The target is the addiction module antidote protein HigA, from bacteria.

Target sequence: MKKIPNVHPGEILYEEFLLPMNITAYRLAKETKLNPTRISEIIHGKRGISADTALRFSKFFGNSVEFWMGIQDEYEIREERERISSELKEIKNYKELINA

Starting binder sequence: GRLAISELPNGSLLIIDLETQESARFTAAGEDAEEKRREIAALAERARGMTFDEIRELARELGPRARVRPMR

Co-folded model of the target and the binder:
Amino acid sequence: MKKIPNVHPGEILYEEFLLPMNITAYRLAKETKLNPTRISEIIHGKRGISADTALRFSKFFGNSVEFWMGIQDEYEIREERERISSELKEIKNYKELINA
Amino acid sequence: GRLAISELPNGSLLIIDLETQESARFTAAGEDAEEKRREIAALAERARGMTFDEIRELARELGPRARVRPMR
Repeated sequence: MKKIPNVHPGEILYEEFLLPMNITAYRLAKETKLNPTRISEIIHGKRGISADTALRFSKFFGNSVEFWMGIQDEYEIREERERISSELKEIKNYKELINA
Repeated sequence: GRLAISELPNGSLLIIDLETQESARFTAAGEDAEEKRREIAALAERARGMTFDEIRELARELGPRARVRPMR
């Protein structure tokens, strides 16, 4: 079955924040005191947004940390659901076990 | 149904449907920065109680001040 598309938080950062505001990845790294390599990896989908990074982005952009953590959590959950779907099918809900 | 909502420093509002990953962007019409900020804050609060279908309809009502982006 085809993989369902899943938008990495780095794409949101780049397309919805950096580009419209004319902020380079280098400037973002400088202003948030993060390594430029980490910012590049986030933008290119190679690294997620940790709570530490989310706090820094929240401070810089003035939005909530929950915004960043929310889009990161959704991305991770969708990736993991696909990755472990077979094992999930074998885990029984507690209520199924107490009715046995 | 779950929404991720962000006020942006440029005076706009970004709303993402976490389930479908569709998004909507709203731009304030106010005359100065303070009025724009209040307008965006009010829209954000209103949006917290809405479904994305309702967000899409709101975007239609606001016309050029709103843009909806399909999934991805």

All structures and binding effects here are model predictions, and experiments might show something different.

Round 1 makes the mutation L18F in a binder loop, and the modelled interface improves. Leu18 rests against the target's Ile71 and Glu74. Phe18 keeps both partners and forms a backbone hydrogen bond to target Arg78, while its binder neighbour Glu19 loses one. A plausible reading is that the broad ring covers this piece of target helix better than leucine does. The L18F design becomes the incumbent, the best so far and the base for the next round.

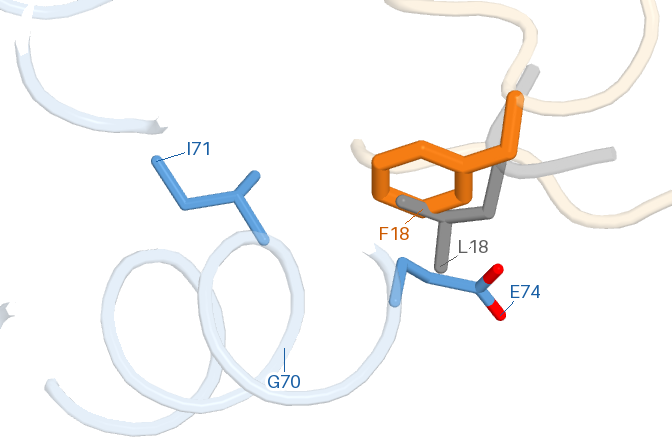
L18F beside target Gly70, Ile71 and Glu74, with the old side chain in gray, the new one in orange and the target's residues in blue. Dashes in these pictures mark polar contacts in a single prediction; the discussion ignores those that don't recur across predictions.

Round 2 brings T20S/Q21G/M71V, and the design is predicted to bind more tightly. Binder loop residue 20 only grazes target Ile4 either way. In strand 3, Gly21 gives up the glutamine's contacts with target Ile4 and Arg78 and its hydrogen bond to the Val7 backbone. The binder's Val71, in a loop, keeps the methionine's contacts with target Val7 and Ile12 and adds Glu11 and Glu15. Binder Phe18 now reaches Val7 too, perhaps because the glutamine has made room. No single mutation can be credited, and all three pass into the incumbent.

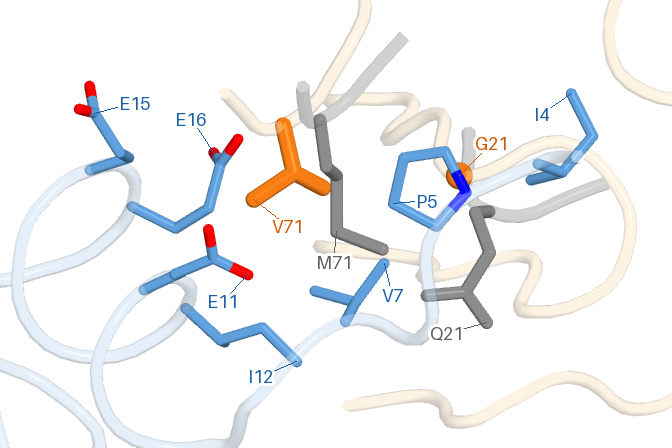
M71V and Q21G among target residues including Ile4, Val7, Glu11, Ile12 and Glu15.

With E7V/S23R in round 3, predicted affinity is much lower. Binder residue 7, in strand 1, stays at the fringe of target Asn63. In strand 3, Ser23 has a hydrogen bond to target Glu16, whereas Arg23 forms salt bridges with Glu11, Glu15 and Glu16. That looks attractive, but binder Leu14 loses target Phe17, and binder Arg25 loses its bond to the Glu16 backbone. The long arginine may disturb its neighbours more than its charge repays. The incumbent stays.

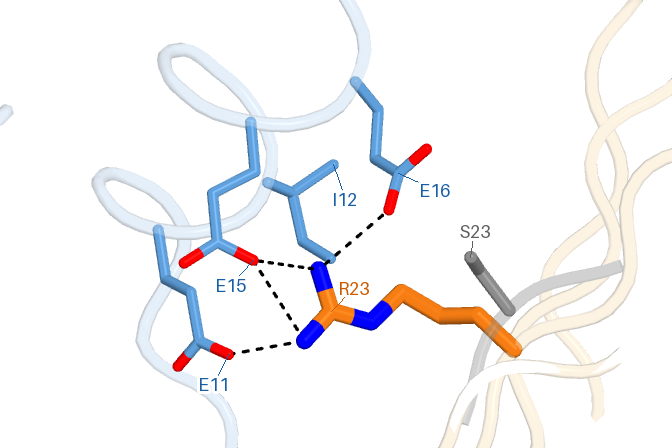
S23R with target Glu11, Ile12, Glu15 and Glu16.

Round 4 tries A4V/I5Q/L14M, and the modelled interface deteriorates. In binder strand 1, Val4 extends the alanine's contact with target Phe67 to Gly70 and Ile71, while residue 5 remains marginal. In strand 2, Met14 meets target Glu16 and Phe17 just as leucine does. These contacts do not explain the decline, and the mutations are dropped.

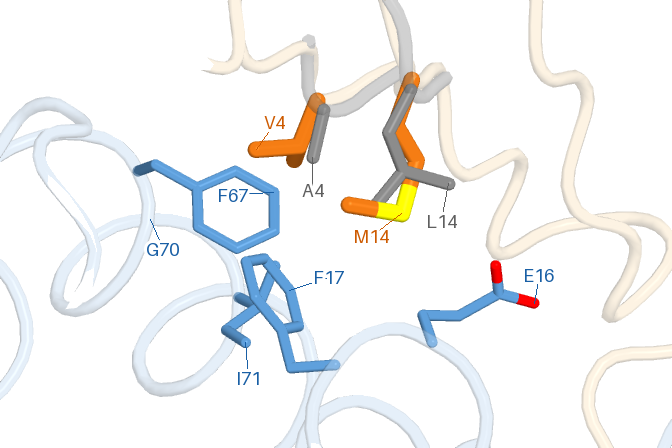
L14M and A4V with target Glu16, Phe17, Phe67, Gly70 and Ile71.

A4L, alone in round 5, is predicted to be tolerated, with no clear change in affinity. Like valine, leucine at binder position 4 touches target Gly70 and Ile71 as well as Phe67. There seems to be room for a larger side chain here, but filling it brings no evident benefit. The incumbent keeps Ala4.

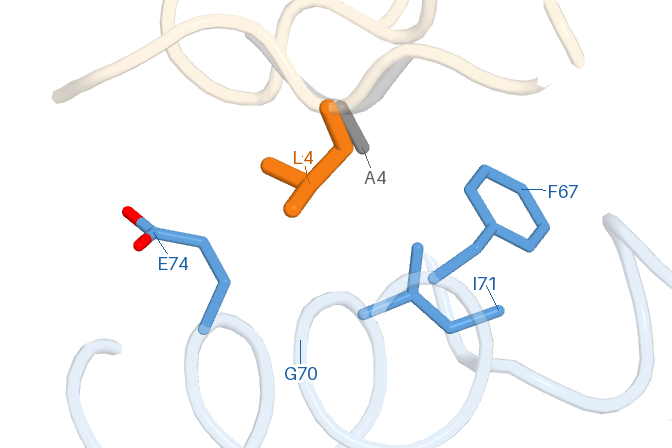
A4L next to target Phe67, Gly70, Ile71 and Glu74.

Round 6 combines I5V/L8A/R67N, which is expected to reduce affinity. Binder residue 5 again hardly meets the target. Shortening Leu8 in strand 1 removes its contact with target Phe17, and replacing Arg67 in strand 4 removes a salt bridge to target Glu16. Neither new side chain finds a lasting partner. The cost could come from the lost nonpolar contact, the lost charge pair or both, and the incumbent is unchanged.

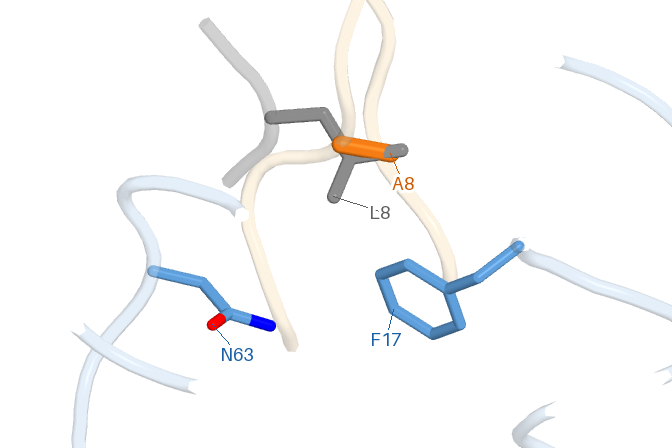
L8A near target Phe17 and Asn63.

In round 7, A47V leaves predicted affinity about where it was. Position 47 lies in the binder's helix, and neither alanine nor valine there makes a persistent contact with the target. A neutral result is unsurprising, since this binder uses its strands and loops to meet HigA. The mutation is not kept.

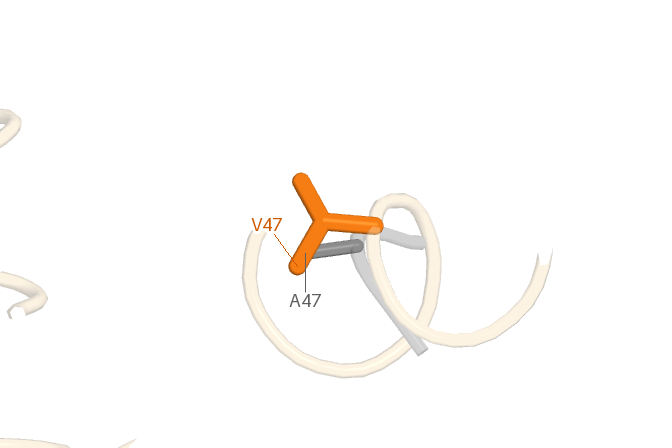
A47V, with no target residue near enough to be drawn.

Round 8 introduces I5R/S23V, a pair predicted to be advantageous. Binder Arg5, like the isoleucine before it, only skims target Phe67. Val23 exchanges the serine's hydrogen bond to target Glu16 for close packing against that residue. Elsewhere, binder Leu14 regains target Phe67, binder Ile16 reaches target Val7 and binder Arg25 meets target Pro20, although a few contacts lapse, including that of binder Val71 with target Ile12. Valine favors strand conformations and may help settle the sheet against the target, but its effect cannot be separated from that of Arg5. Both mutations join the incumbent.

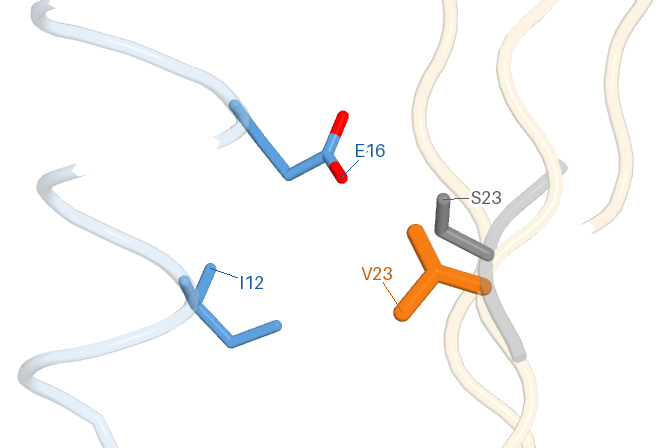
S23V beside target Ile12 and Glu16.

The round 9 design, E7Q/L14S/I16T, is predicted to bind far more weakly. Binder residue 7 remains peripheral, but the other changes fall in strand 2, at the heart of the interface. Leu14 lies against target Glu16, Phe17 and Phe67, whereas Ser14 offers only a hydrogen bond to Glu16. Binder Thr16 holds on to target Val7 and Ile12 but loses the isoleucine's contact with Phe67. Small polar side chains probably leave the two aromatic rings poorly covered. The incumbent stands.

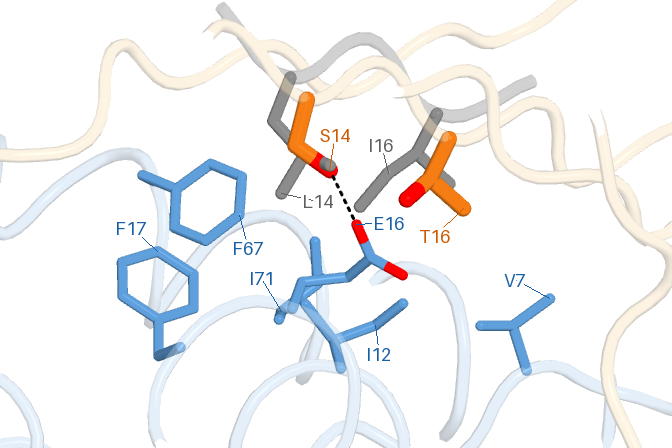
I16T and L14S with target Val7, Ile12, Glu16, Phe17 and Phe67.

Round 10 tests R25Y/R72N, and the modelled interface neither improves nor deteriorates appreciably. In binder strand 3, Tyr25 gives up the arginine's salt bridge and hydrogen bond to target Glu16, but lies against both Glu16 and Pro20. At the binder's C terminus, Asn72 retains a backbone hydrogen bond to target Glu11 and adds a side-chain one. Gains and losses may simply balance, and the incumbent keeps both arginines.

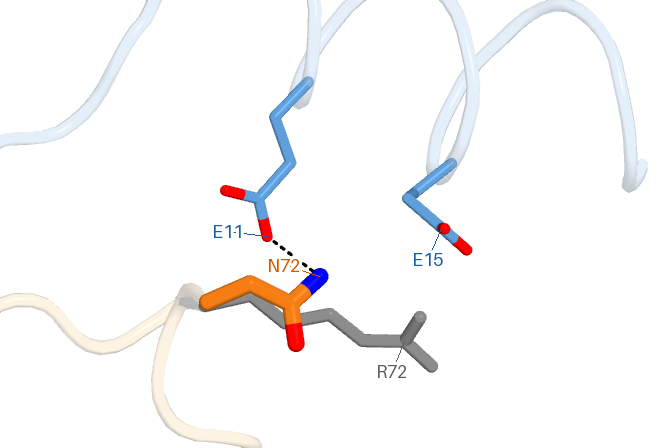
R72N near target Glu11 and Glu15.

L14K/R72H, in round 11, is predicted to be severely damaging. Binder Lys14 forms a salt bridge and a hydrogen bond with target Glu16, but abandons the leucine's contacts with Phe17 and Phe67. Binder His72 still bonds to target Glu11, though no longer through its backbone. Position 14 is the likelier cause: a charge pair is probably poor compensation for uncovering aromatic surface, and a charged group is costly to shield from water. Neither mutation is retained.

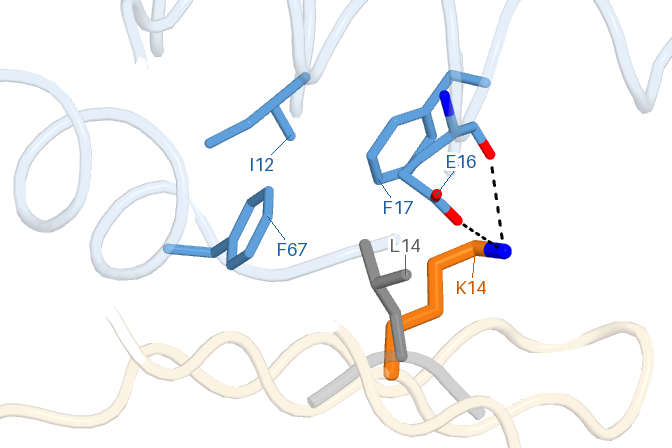
L14K with target Ile12, Glu16, Phe17 and Phe67.

Round 12 makes A4T/F18N/R25K, and predicted affinity is far lower. Binder Thr4 keeps target Phe67 and adds Ile71. Binder Lys25 preserves the arginine's polar links to target Glu16 but no longer reaches Pro20. The sharpest chemical change is at binder position 18, where asparagine loses the ring's contacts with target Val7 and Ile71 while gaining a backbone hydrogen bond to Arg78. Together with round 1, this suggests that nonpolar bulk matters more there than the hydrogen bond does. The incumbent remains.

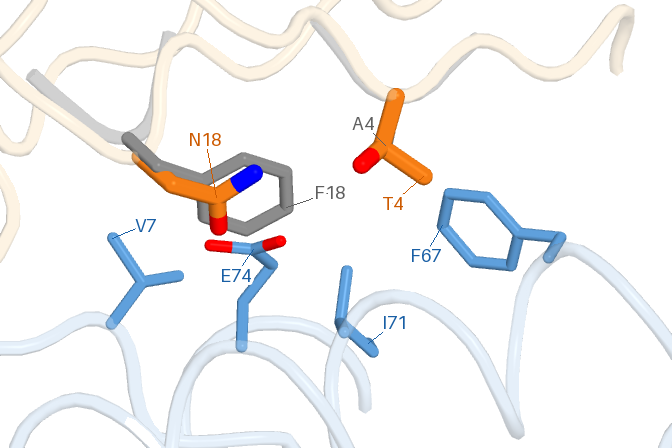
F18N and A4T with target Val7, Phe67, Ile71 and Glu74.

In round 13, S6V/V23L is expected to reduce affinity. In binder strand 1, Val6 touches target Phe17, Asn63 and Phe67 but cannot make the serine's hydrogen bond to Asn63. Binder Leu23 meets target Glu16 much as valine does. Meanwhile binder Leu14, though not mutated, loses both target phenylalanines. Added bulk nearby may hold it away from them, and the missing hydrogen bond may also count. The pair is set aside.

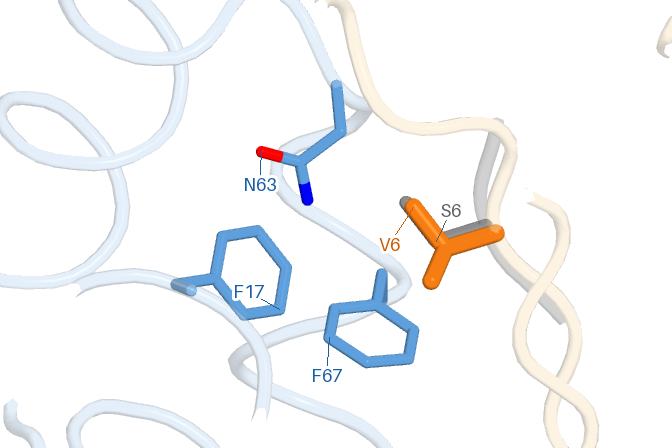
S6V among target Phe17, Asn63 and Phe67.

Round 14, S20T/R25F, gives a design predicted to bind about as tightly as the incumbent. Binder residue 20 stays on the rim, near target Ile4. Binder Phe25 behaves like the earlier tyrosine, resting on target Glu16 and Pro20 without the arginine's polar bonds. Both rounds suggest that an aromatic ring can stand in for the charge here. With no clear gain, the incumbent is retained.

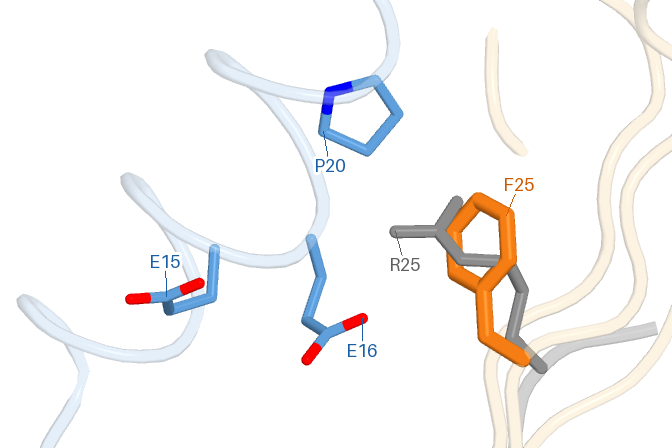
R25F beside target Glu15, Glu16 and Pro20.

Under A4L/L14R/R69L in round 15, the modelled interface deteriorates sharply. Binder Leu4 repeats the contacts it makes in round 5, where it is tolerated, so suspicion falls on the other two. Binder Arg14, like lysine, pairs with target Glu16 at the expense of Phe17 and Phe67. In strand 4, Leu69 forfeits the arginine's salt bridges to target Glu11 and Glu16 and its contact with Glu15. Both nonpolar and charged interactions are lost, in unknown shares of the damage, and the design is discarded.

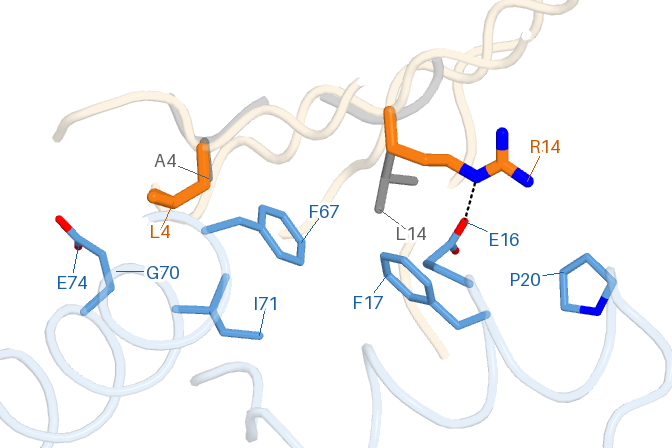
A4L and L14R with target residues including Glu16, Phe17, Phe67, Gly70 and Ile71.

Round 16 pairs V23M/R67G, and the design is predicted to bind much more weakly. Binder Met23 still touches target Glu16, but Gly67 cannot make the arginine's salt bridge to it. Binder Leu14 also loses target Phe17 and Phe67, and binder Arg69 loses its bridge to target Glu11. A flexible glycine may loosen strand 4, or the longer residue 23 may shift the sheet, since Leu14 suffers the same losses in the Leu23 design. The incumbent holds.

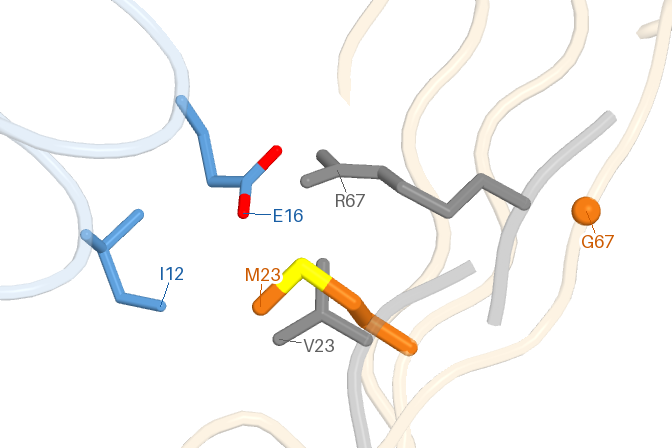
V23M and R67G near target Ile12 and Glu16.

S6D, in round 17, is predicted to be tolerated, leaving affinity about level. Binder Asp6 keeps the serine's hydrogen bond to target Asn63 and its contact with Phe67, and fits more closely against Asn63. Set beside round 13, this is consistent with a preference for a small hydrogen-bonding side chain here. Ser6 stays in the incumbent.

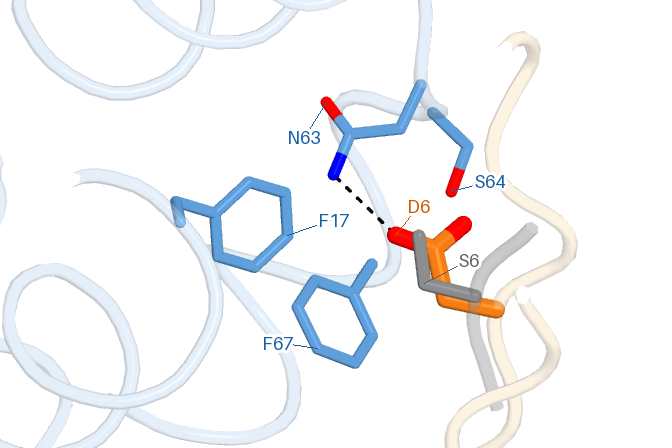
S6D with target Phe17, Asn63, Ser64 and Phe67.

Round 18 applies I16V/R25E, which is expected to reduce affinity greatly. Binder Val16, one carbon smaller than isoleucine, keeps target Ile12 but loses Val7 and Phe67. Binder Glu25 puts a negative charge next to target Glu16, where arginine supplies a salt bridge. Binder Leu14 again parts from both target phenylalanines. Charge repulsion and thinner packing probably both contribute, and neither mutation is adopted.

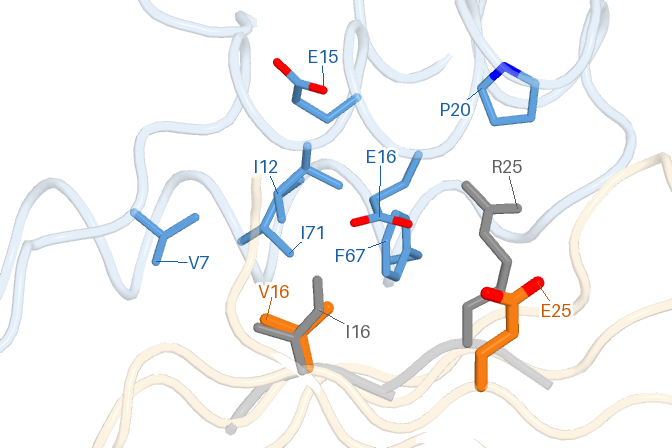
I16V and R25E with target residues including Val7, Ile12, Glu16, Pro20 and Phe67.

The best design overall is the incumbent from round 8, carrying I5R/L18F/T20S/Q21G/S23V/M71V. It is predicted to bind far more tightly than the starting binder, and its interface is modelled with confidence.

Final binder sequence: GRLARSELPNGSLLIIDFESGEVARFTAAGEDAEEKRREIAALAERARGMTFDEIRELARELGPRARVRPVR

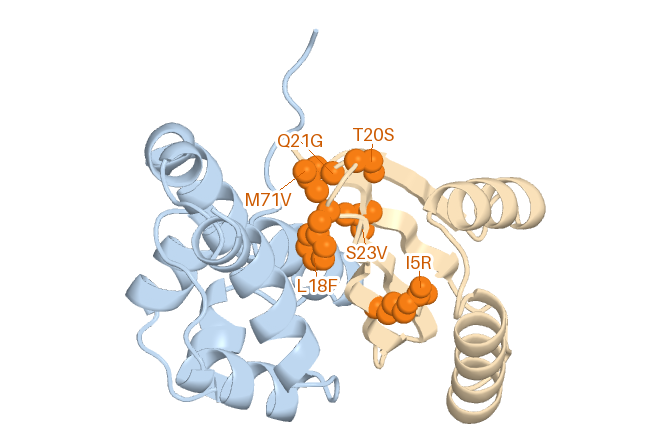
The whole final complex, with the target in pale blue, the binder in pale orange and the side chains that differ from the start as orange spheres.

The predictions favor a binder whose sheet covers HigA's nonpolar surface and sets positive charges beside its glutamates. At the centre, binder Leu14 covers target Phe17 and Phe67, and binder Ile16 covers target Val7, Ile12 and Phe67. Binder Leu8 adds to the cover on Phe17, and an aromatic ring at binder position 18, the only gain traced to a single mutation, extends the patch to target Ile71. Around this core, binder Arg25, Arg67 and Arg69 pair with target Glu16, and Arg69 also with Glu11, although an aromatic residue appears acceptable at 25. Serine or aspartate at binder position 6 suits target Asn63, and compact valines at binder positions 23 and 71 belong to favored combinations. Extra bulk at position 4 is tolerated without reward.

The warnings come from combined mutations and so are less certain individually. The predictions argue against polar or charged residues at binder positions 14 and 18, smaller ones at 8 and 16, long ones at 23, an acid at 25, and removal of Arg67 or Arg69. Above all, they favor keeping the target's Phe17 and Phe67 covered over gaining a new salt bridge at their expense.